Binder design against the flagellar rod protein FlgB

The target was the flagellar basal body rod protein FlgB from Rhodospirillales: MQPGFLSFYGAVLNVAQDRQNLIANNIANADTPGFKAADVDFTASLAQQLESPGATPQAQYRADATVGLNGNDVDLDAERVEDAQNGEMMQGASTFLRQSTADLITALRPNPNGT

The starting design was a 75-residue minibinder: SEETRRLEALRAFLKQKVENKKGHRAYLFFLLKYFVERGAKEELIEFVKNMLEYNKRAIKVLRRKIREVEAKLAA

A model of the two together, with the target as the first chain:
């Protein structure tokens, strides 16, 4: 099945938003004893949502994470990298959804001006 | 003349559309790299490749239209 352009970028935004919430929670709990970071497998979640619109990305936990002395497995440097990458994912999708809408409006305008 | 102003506006609009398509192309390469590195399903990878091909064709069409407008302005 091939998704349409709007469906594809809509799914990207949905998955990226859920991922951003998890990353923010991980960062907020970087010093919380016993806290276990949650992740979303972005590409698997995207594929799932495209096949079944309305599916919710599932949180996953790190099987091989290094656990600190306080039982916390947050790697803040890694989380900040993931945050930046996820932000790029979201901003690009949003930008090109907006541009795609503008392109459609332009195609409907009278052109060329015949005067 | 009013025709000249309309053609100049159209040229500017078309040039902006080319720049938007080039930006979209860069984002599609970002997606392609990300999907390949993460082992995404082949269908997702092929979808991005198809969008890149469509983008390439769209840029060619827009550049052709720009050349046509520029020819009219030079006449």
């Amino acid at each position: 099945m091939q998704p349409g352009f709007l469906s594809f970028y809509g799914a990207v935004l949905n998955v990226a938003q859920d991922r951003q919430n998890l990353i923010a929670n991980n960062i907020a709990n970087a010093d919380t004893p016993g806290f276990k970071a949650a992740d979303v497998d972005f590409t698997a979640s995207l594929a799932q949502q495209l096949e079944s619109p309305g599916a919710t990305p599932q949180a996953q936990y790190r099987a091989d994470a290094t656990v600190g002395l306080n039982g916390n497995d947050v790697d803040l440097d890694a989380e900040r990298v993931e945050d930046a990458q996820n932000g790029e994912m979201m901003q690009g999708a949003s930008t090109f959804l907006r541009q795609s809408t503008a392109d459609l409006i332009t195609a409907l305008r009278p052109n060329p001006n015949g005067t | 003349s009013e025709e000249t102003r309309r053609l100049e506006a159209l040229r500017a609009f078309l040039k902006q559309k080319v720049e938007n398509k080039k930006g979209h192309r860069a984002y599609l390469f970002f997606l392609l790299k990300y999907f390949v590195e993460r082992g995404a399903k082949e269908e997702l990878i092929e979808f991005v490749k198809n969008m890149l091909e469509y983008n390439k064709r769209a840029i060619k069409v827009l550049r052709r239209k720009i050349r046509e407008v520029e020819a009219k302005l030079a006449a």

The site was mostly helical. The binder's first helix lay along target Phe96, Gly92, Ala93 and Met89, reaching Phe42 and Thr43 at its far end. Its second helix met target Phe5, Phe8, Leu46 and Ala47. All structures and effects described here were computed, and none was measured in an experiment.

The first candidate combined Tyr27→Trp and Phe35→Leu. Tyr27 had rested on target Tyr9, Gly92, Ala93 and Phe96 and hydrogen-bonded to the backbone of Met89 and Ala93, while Phe35 touched target Phe8, Thr43 and Leu46. It ranked about level with the start, which remained the running best. Trp27 kept the packing, added target Val12 and Met89, and bonded to the Glu88 backbone instead. Leu35 reached only target Phe42 and Thr43, so gains and losses may have cancelled.

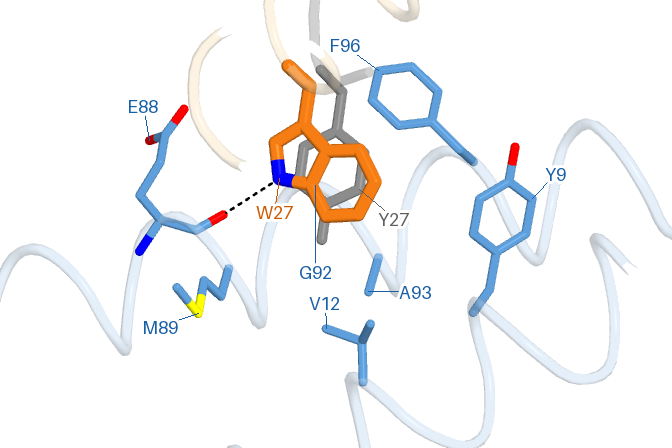
Tyr27→Trp beside target Tyr9, Glu88, Met89 and Phe96, with the old side chain gray, the new one orange and target residues blue. Dashes in these pictures mark polar contacts in a single prediction; the description keeps to bonds found in a majority of the models.

Next came Phe13→Arg, His24→Gln and Arg38→Met, all in the first helix. Phe13 had touched target Thr106, and His24 lay against target Phe5 and Phe96 while bonding to Tyr9. Arg38 contacted target Thr43, Glu82 and Gln85, close to the like charge of Arg19. Predicted binding was essentially unchanged, and nothing was kept. Arg13 hardly reached the target, Gln24 held target Phe96 and bonded to Gln99, and Met38 retained only target Thr43. Relief of repulsion may have offset the lost polar contacts.

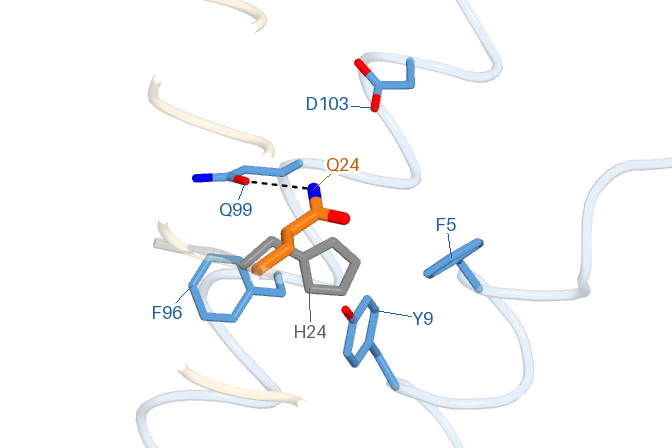
His24→Gln with target Phe5, Tyr9, Phe96 and Gln99.

Glu43→Tyr and Glu68→Arg replaced two second-helix residues with no steady target contact. This candidate ranked better and became the running best. Tyr43 packed against target Glu51 and hydrogen-bonded to it, while Arg68 stayed clear of the interface. Replacing an acid near another acid with a hydrogen-bonding ring was the likelier cause, although the changes were not separated.

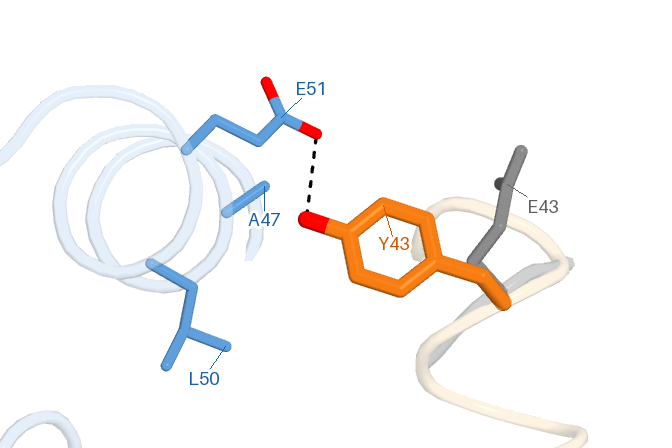
Glu43→Tyr near target Ala47, Leu50 and Glu51.

Leu31→Val, Leu44→Trp and Phe47→Met altered the hydrophobic middle of the interface. Leu31 had touched target Phe8 and Met89, Leu44 target Leu46 and Ala47, and Phe47 target Gly4 and Phe8. The candidate ranked far worse and was dropped. No reliable bound structure emerged, so a gap left by valine or crowding by tryptophan could only be suspected.

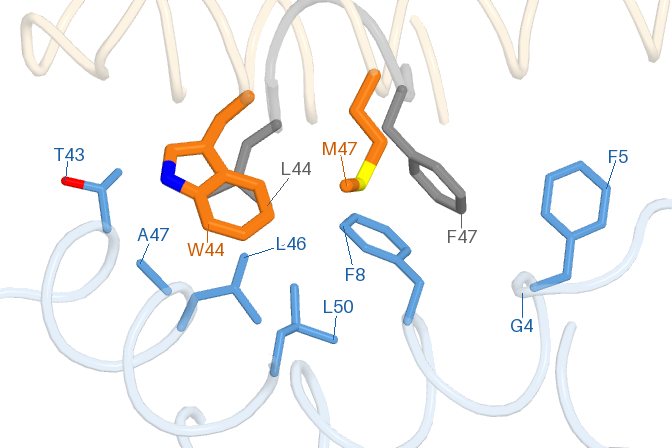
Leu44→Trp and Phe47→Met with target Phe8, Thr43, Leu46 and Ala47.

Another candidate carried Lys17→Gln, Tyr34→Asn and Tyr43→His. Lys17 had formed a salt bridge with target Asp103, and Tyr43 engaged target Glu51. Tyr34 bonded to target Arg19 and covered Phe42, Thr43, Gln85 and Met89. The result was far inferior by the score, and the binder could not be placed with confidence. Asparagine probably could not cover the surface that Tyr34 had, though the other changes may have contributed.

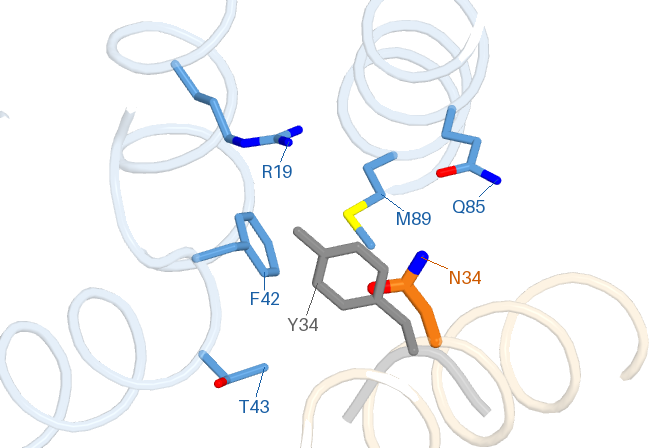
Tyr34→Asn among target Arg19, Phe42, Gln85 and Met89.

Leu10→Glu and Phe30→Trp were then joined with Arg38→Met. Leu10 had made no lasting contact, Phe30 lay on target Gln85, Glu88 and Met89, and Arg38 touched target Thr43 and paired with Glu82 near Arg19. The set was predicted to bind more tightly, and all three changes were carried forward. Trp30 spread a larger ring over the same residues, Met38 kept target Thr43 without the charge, and Glu10 made no contact. Met38 had already appeared in a neutral candidate, which tentatively pointed toward the tryptophan.

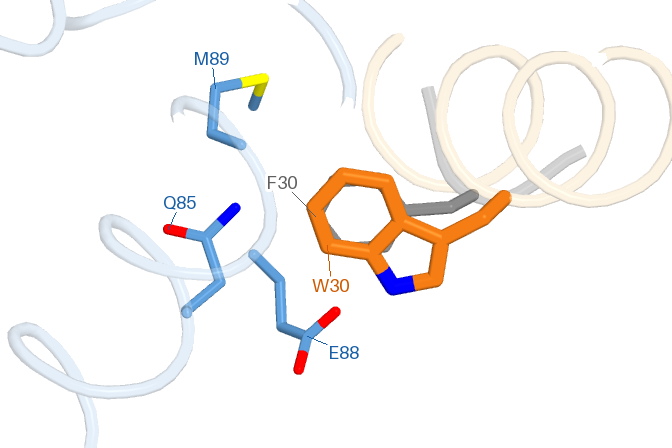
Phe30→Trp over target Gln85, Glu88 and Met89.

Gly23→Ala, Tyr27→Phe, Tyr34→Lys and Lys41→Tyr came together. Gly23 had grazed target Phe96, Tyr27 bonded to the target backbone, and Tyr34 covered target Phe42, Gln85 and Met89. Lys41, in the connecting loop, touched target Ala47 and paired with Glu51. This candidate was expected to be a much weaker binder and was discarded. Ala23 gained packing on target Phe96, and Tyr41 met target Thr43, Ala44 and Ala47 in place of the salt bridge. Phe27 kept its packing but had no hydroxyl for the backbone bonds, and Lys34 only brushed the target. Those losses probably outweighed the gains.

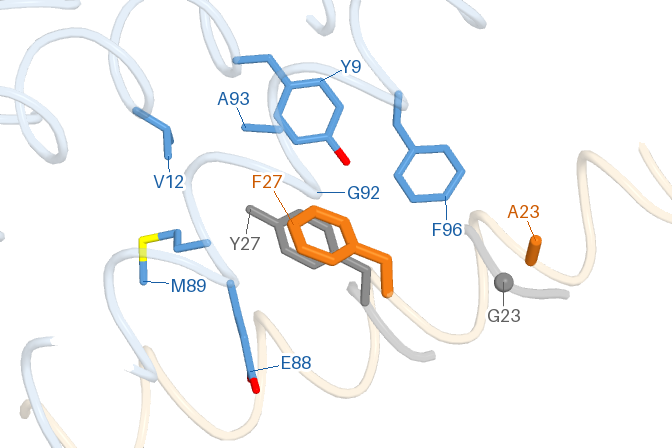
Tyr27→Phe and Gly23→Ala with target Tyr9, Met89, Ala93 and Phe96.

Tyr27→Trp was next paired with Leu31→Tyr. The old residues sat one turn apart, Tyr27 over target Gly92 and Ala93 and Leu31 against target Phe8 and Met89. The pair ranked far below the running best, without a dependable bound structure. Since Trp27 had been tolerated in an earlier background, suspicion fell on Tyr31 or on crowding between the two rings.

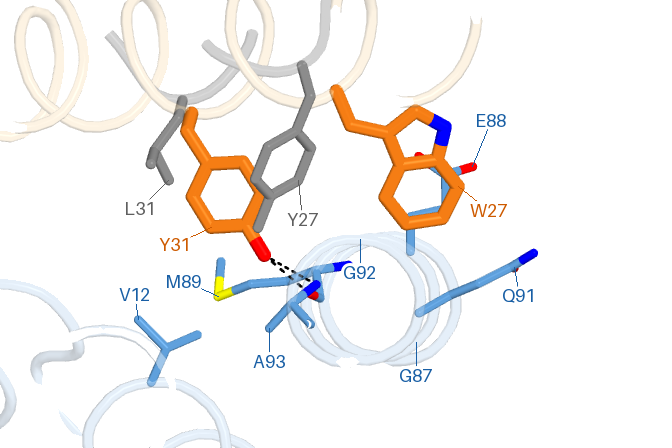
Tyr27→Trp and Leu31→Tyr near target Val12, Glu88, Met89 and Gly92.

The following candidate made Phe29→Tyr, Lys41→Ser, Glu46→Gln and Phe47→Ile. Phe29 and Glu46 had no steady partners, Lys41 met target Ala47 and Glu51, and Phe47 lay on target Gly4 and Phe8. These changes were predicted to stabilize the complex, and the candidate became the running best. Ile47 packed on target Pro3 and Phe8, and binder Asn50 gained a hydrogen bond to target Gln2. Binder Tyr43 gained target Leu50 but lost its bond to Glu51. Ser41 scarcely touched the target, and Tyr29 and Gln46 stayed away from it. The compact isoleucine may have let the target's N-terminus settle closer, though no change was isolated.

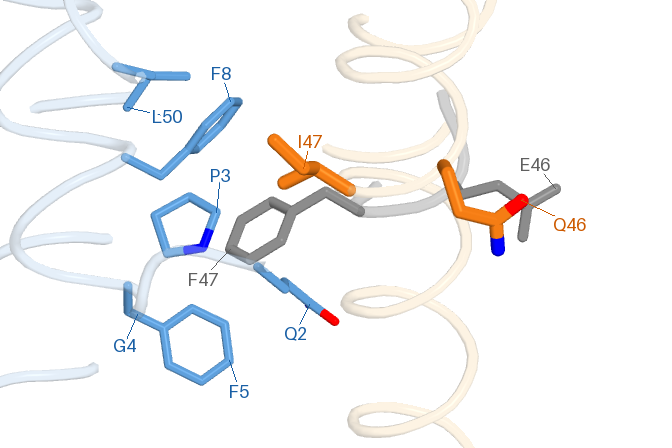
Phe47→Ile and Glu46→Gln beside target Gln2, Pro3, Phe5 and Phe8.

His24→Leu, Tyr34→Glu, Tyr43→Arg and Leu44→Met spanned both helices. His24 had contacted target Phe5, Tyr9 and Phe96, and Tyr34 target Arg19, Phe42, Gln85 and Met89. Tyr43 lay on target Leu50 and Glu51, and Leu44 on target Thr43, Leu46 and Ala47. The candidate ranked far worse and was rejected. The binder sat differently, with Leu24 on target Ala47, Leu50 and Glu51, Glu34 on target Phe5, Arg43 paired with target Glu88, and Met44 on target Phe8 and Tyr9. Replacing so many anchors at once apparently undid the original fit.

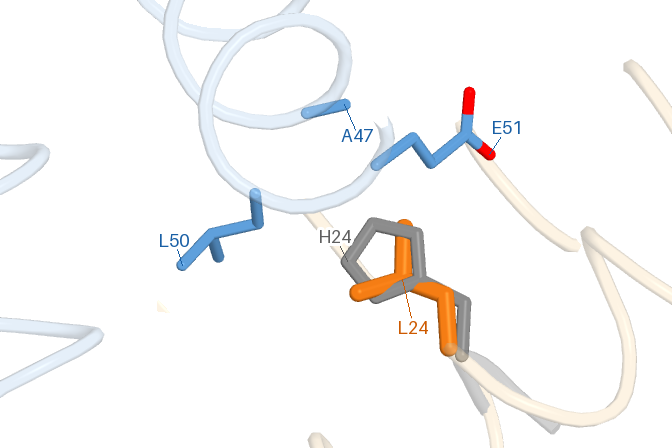
His24→Leu with target Ala47, Leu50 and Glu51, the old binder laid onto the new pose.

Ala40→His and Tyr54→Trp enlarged a loop residue resting on target Thr43 and a second-helix residue resting on target Phe5. Predicted binding was much weaker, and neither change was kept. With no trustworthy placement, there were no contacts to show whether one or both were too bulky.

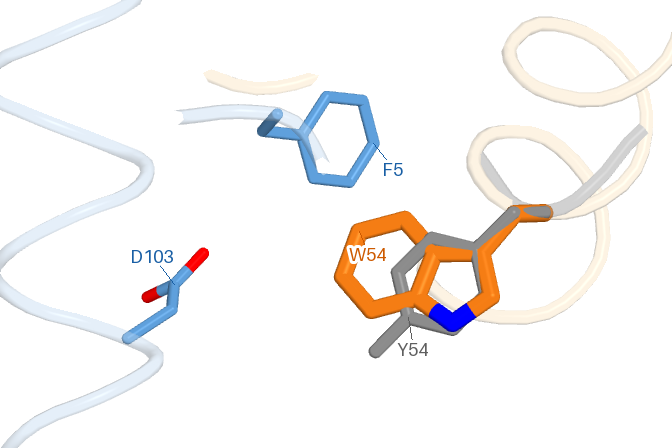
Tyr54→Trp with target Phe5 and Asp103.

Tyr27→Ile came with Asn50→Gly and Met51→Leu. Tyr27 still held its backbone bonds, Asn50 bonded to target Gln2, and Met51 lay across target Phe5, Phe8 and Tyr9. This candidate was far inferior by the score and had no convincing bound structure. Isoleucine offers neither a flat ring nor a hydrogen-bond donor in its side chain, and glycine tends to weaken a helix, so either could have been responsible.

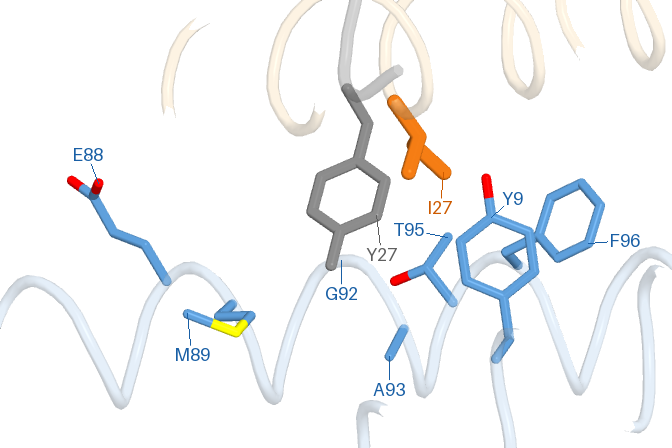
Tyr27→Ile with target Tyr9, Gly92, Ala93 and Phe96.

Lys17→Ile, His24→Ser, Met38→Leu and Leu44→Ser followed. Lys17 and Met38 had only skimmed target Asp103 and Thr43, respectively. His24 was lodged among target Phe5, Tyr9 and Phe96, and Leu44 against target Thr43, Leu46 and Ala47. The changes were predicted to destabilize the complex greatly, leaving its structure uncertain. The serines were the likelier cause, since each removed most of a well-packed side chain.

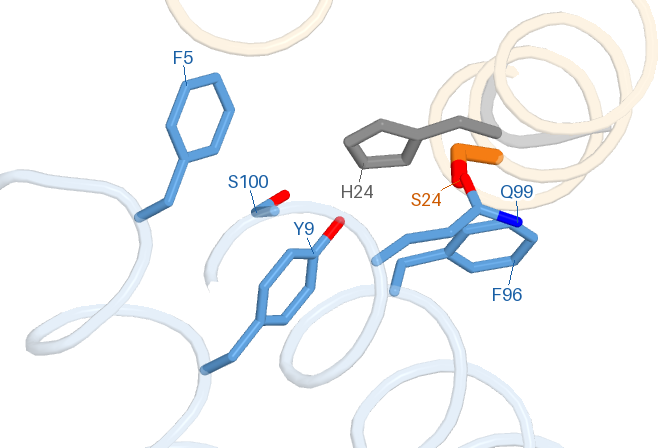
His24→Ser with target Phe5, Tyr9 and Phe96, the variant laid onto the earlier design's pose.

Lys17→Phe, Trp30→Tyr, Leu31→Tyr and Leu44→Asn formed another candidate. Lys17 had grazed target Asp103, Trp30 and Leu31 shared target Met89, and Leu44 sat by target Leu46 and Ala47. It ranked far worse, and no secure binding position was found. The result was consistent with tyrosine fitting poorly at 31 and a polar residue fitting poorly at 44, without establishing either.

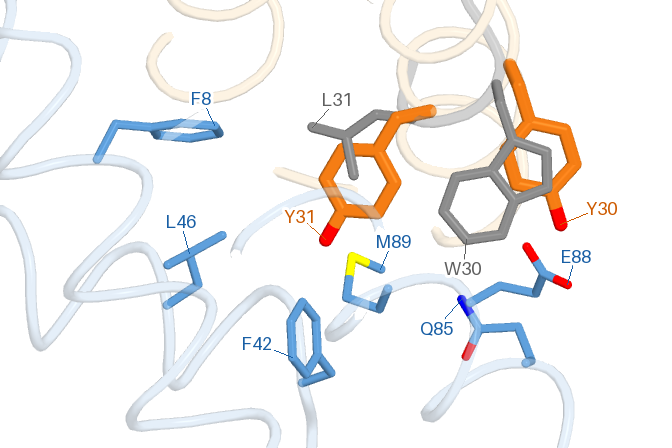
Leu31→Tyr and Trp30→Tyr with target Phe8, Glu88 and Met89, the variant laid onto the earlier design's pose.

Leu31→Met, Asn50→Ser and Met51→Phe were made together. Leu31 had bridged target Phe8 and Met89, Asn50 bonded to target Gln2, and Met51 touched target Phe5, Phe8 and Tyr9. The ranking hardly moved, so the running best stood. Met31 held target Phe8 but lost Met89, Ser50 preserved the hydrogen bond, and Phe51 exchanged target Tyr9 for Gly4. Each replacement kept the basic chemistry of its position, which probably explained the tolerance.

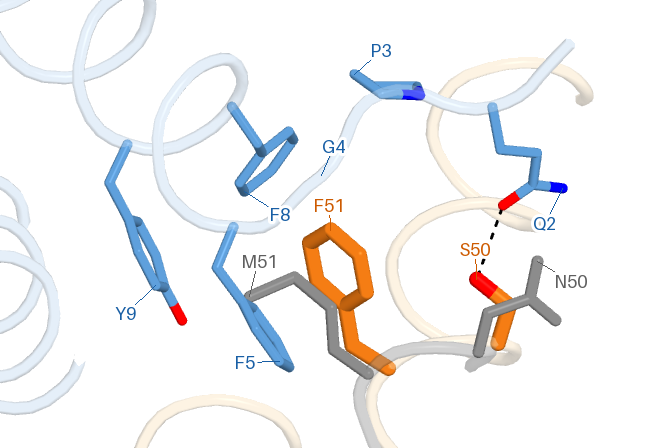
Met51→Phe and Asn50→Ser by target Gln2, Gly4, Phe5 and Phe8.

Gly23→Tyr and Tyr27→Ser shifted a ring one turn along the first helix. Gly23 had been at the edge of target Phe96, while Tyr27 filled the space over target Gly92 and Ala93. This candidate was expected to be a far weaker binder, and its placement was unreliable. A tyrosine at 23 presumably could not replace the packing and backbone bonds of Tyr27, and may itself have been crowded.

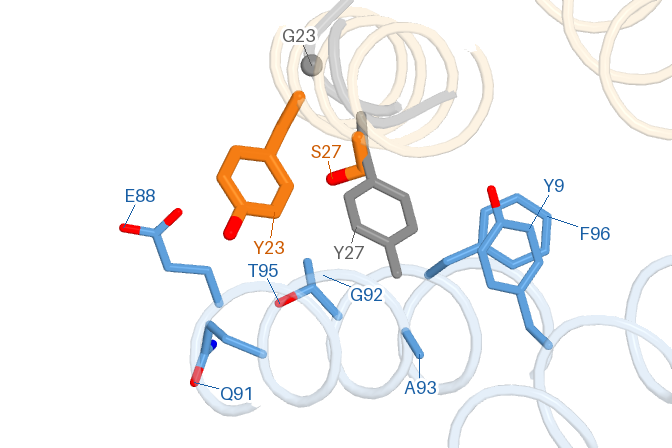
Tyr27→Ser and Gly23→Tyr with target Tyr9, Gly92, Ala93 and Phe96.

Tyr34→Gln, Ala40→Glu and Asn50→Leu were also combined. Tyr34 had bonded to target Arg19 and covered Phe42, Gln85 and Met89, while Ala40 touched target Thr43 and Asn50 bonded to target Gln2. The candidate ranked far lower and was set aside. Gln34 made only a hydrogen bond to target Gln85, and the other two new residues lost steady contact. Neighbouring binder residues picked up target Phe42 and Gln85, apparently without making up the loss.

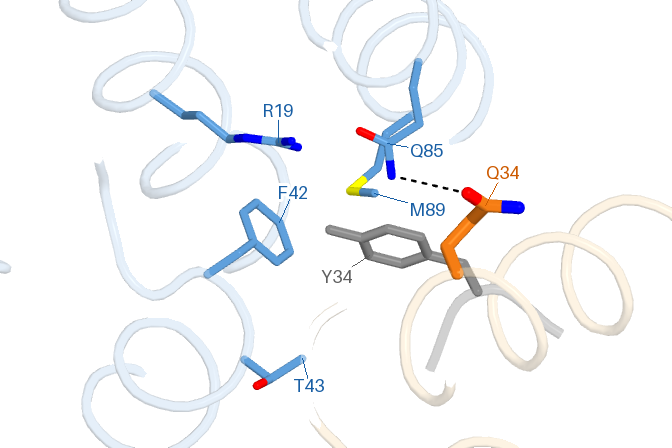
Tyr34→Gln among target Arg19, Phe42, Gln85 and Met89.

Gly23→Ser, Trp30→Phe, Tyr43→Asp and Gln46→Glu made up a further candidate. Gly23 had lightly touched target Phe96, Trp30 lay on target Glu88 and Met89, Tyr43 lay on target Leu50 and Glu51, and Gln46 had no steady contact. It was predicted to bind much more weakly and was not kept. Ser23 packed on target Phe96 and Phe30 retained the same partners, but neither Asp43 nor Glu46 held the target. Losing the ring at 43 and returning negative charge near target Glu51 was a plausible cause, perhaps compounded by the smaller ring at 30.

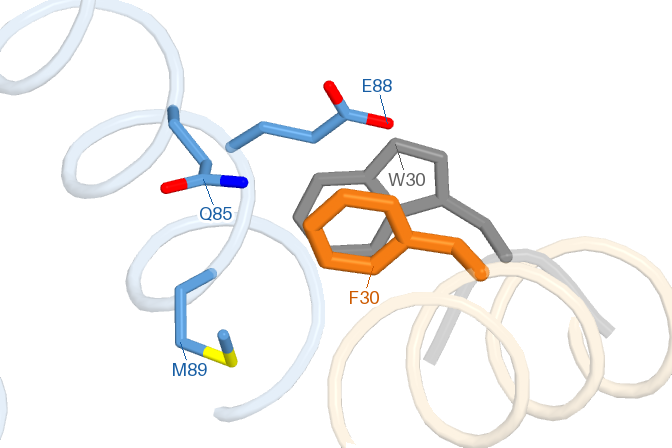
Trp30→Phe over target Gln85, Glu88 and Met89.

The best design overall carried Leu10→Glu, Phe29→Tyr, Phe30→Trp, Arg38→Met, Lys41→Ser, Glu43→Tyr, Glu46→Gln, Phe47→Ile and Glu68→Arg. It ranked far better than the start, with a confidently predicted interface.

Its sequence was: SEETRRLEAERAFLKQKVENKKGHRAYLYWLLKYFVEMGASEYLIQIVKNMLEYNKRAIKVLRRKIRRVEAKLAA

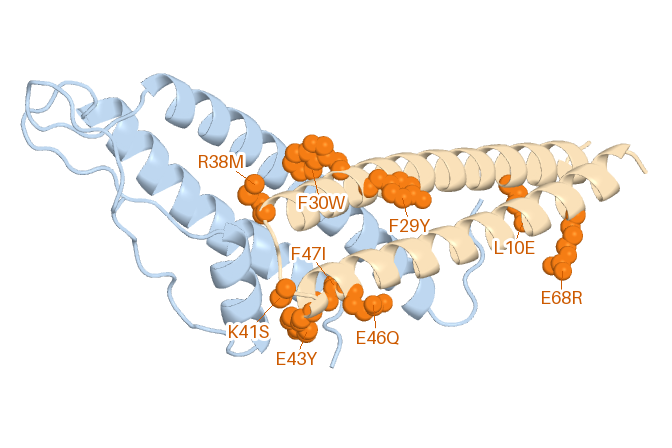
The whole final complex, with the target pale blue, the binder pale orange and side chains that differ from the start as orange spheres.

The predictions favored a row of aromatic residues along the binder's first helix, although changes always came in groups and the case for each position was an inference. Position 27 suited a ring that could cover target Gly92 and Ala93 and donate a hydrogen bond to the target backbone, as tyrosine and tryptophan did. Tyr34 covered target Phe42, Gln85 and Met89, and every candidate replacing it ranked far worse. Trp30 lay over target Glu88 and Met89, while histidine at 24, or possibly glutamine, provided both packing and a hydrogen bond near target Phe96.

Around target Phe5, Phe8 and Leu46, the predictions favored well-fitted hydrophobic side chains: leucine or methionine at 31, phenylalanine or leucine at 35, leucine at 44, isoleucine at 47, and methionine or phenylalanine at 51. At the edges they favored Tyr43 against target Leu50 and Glu51, and a small hydrogen-bonding residue at 50 for target Gln2. They argued against acids at 43, tyrosine at 31, enlarging Ala40, replacing Leu44, and giving up the hydrogen-bonding rings at 27 and 34.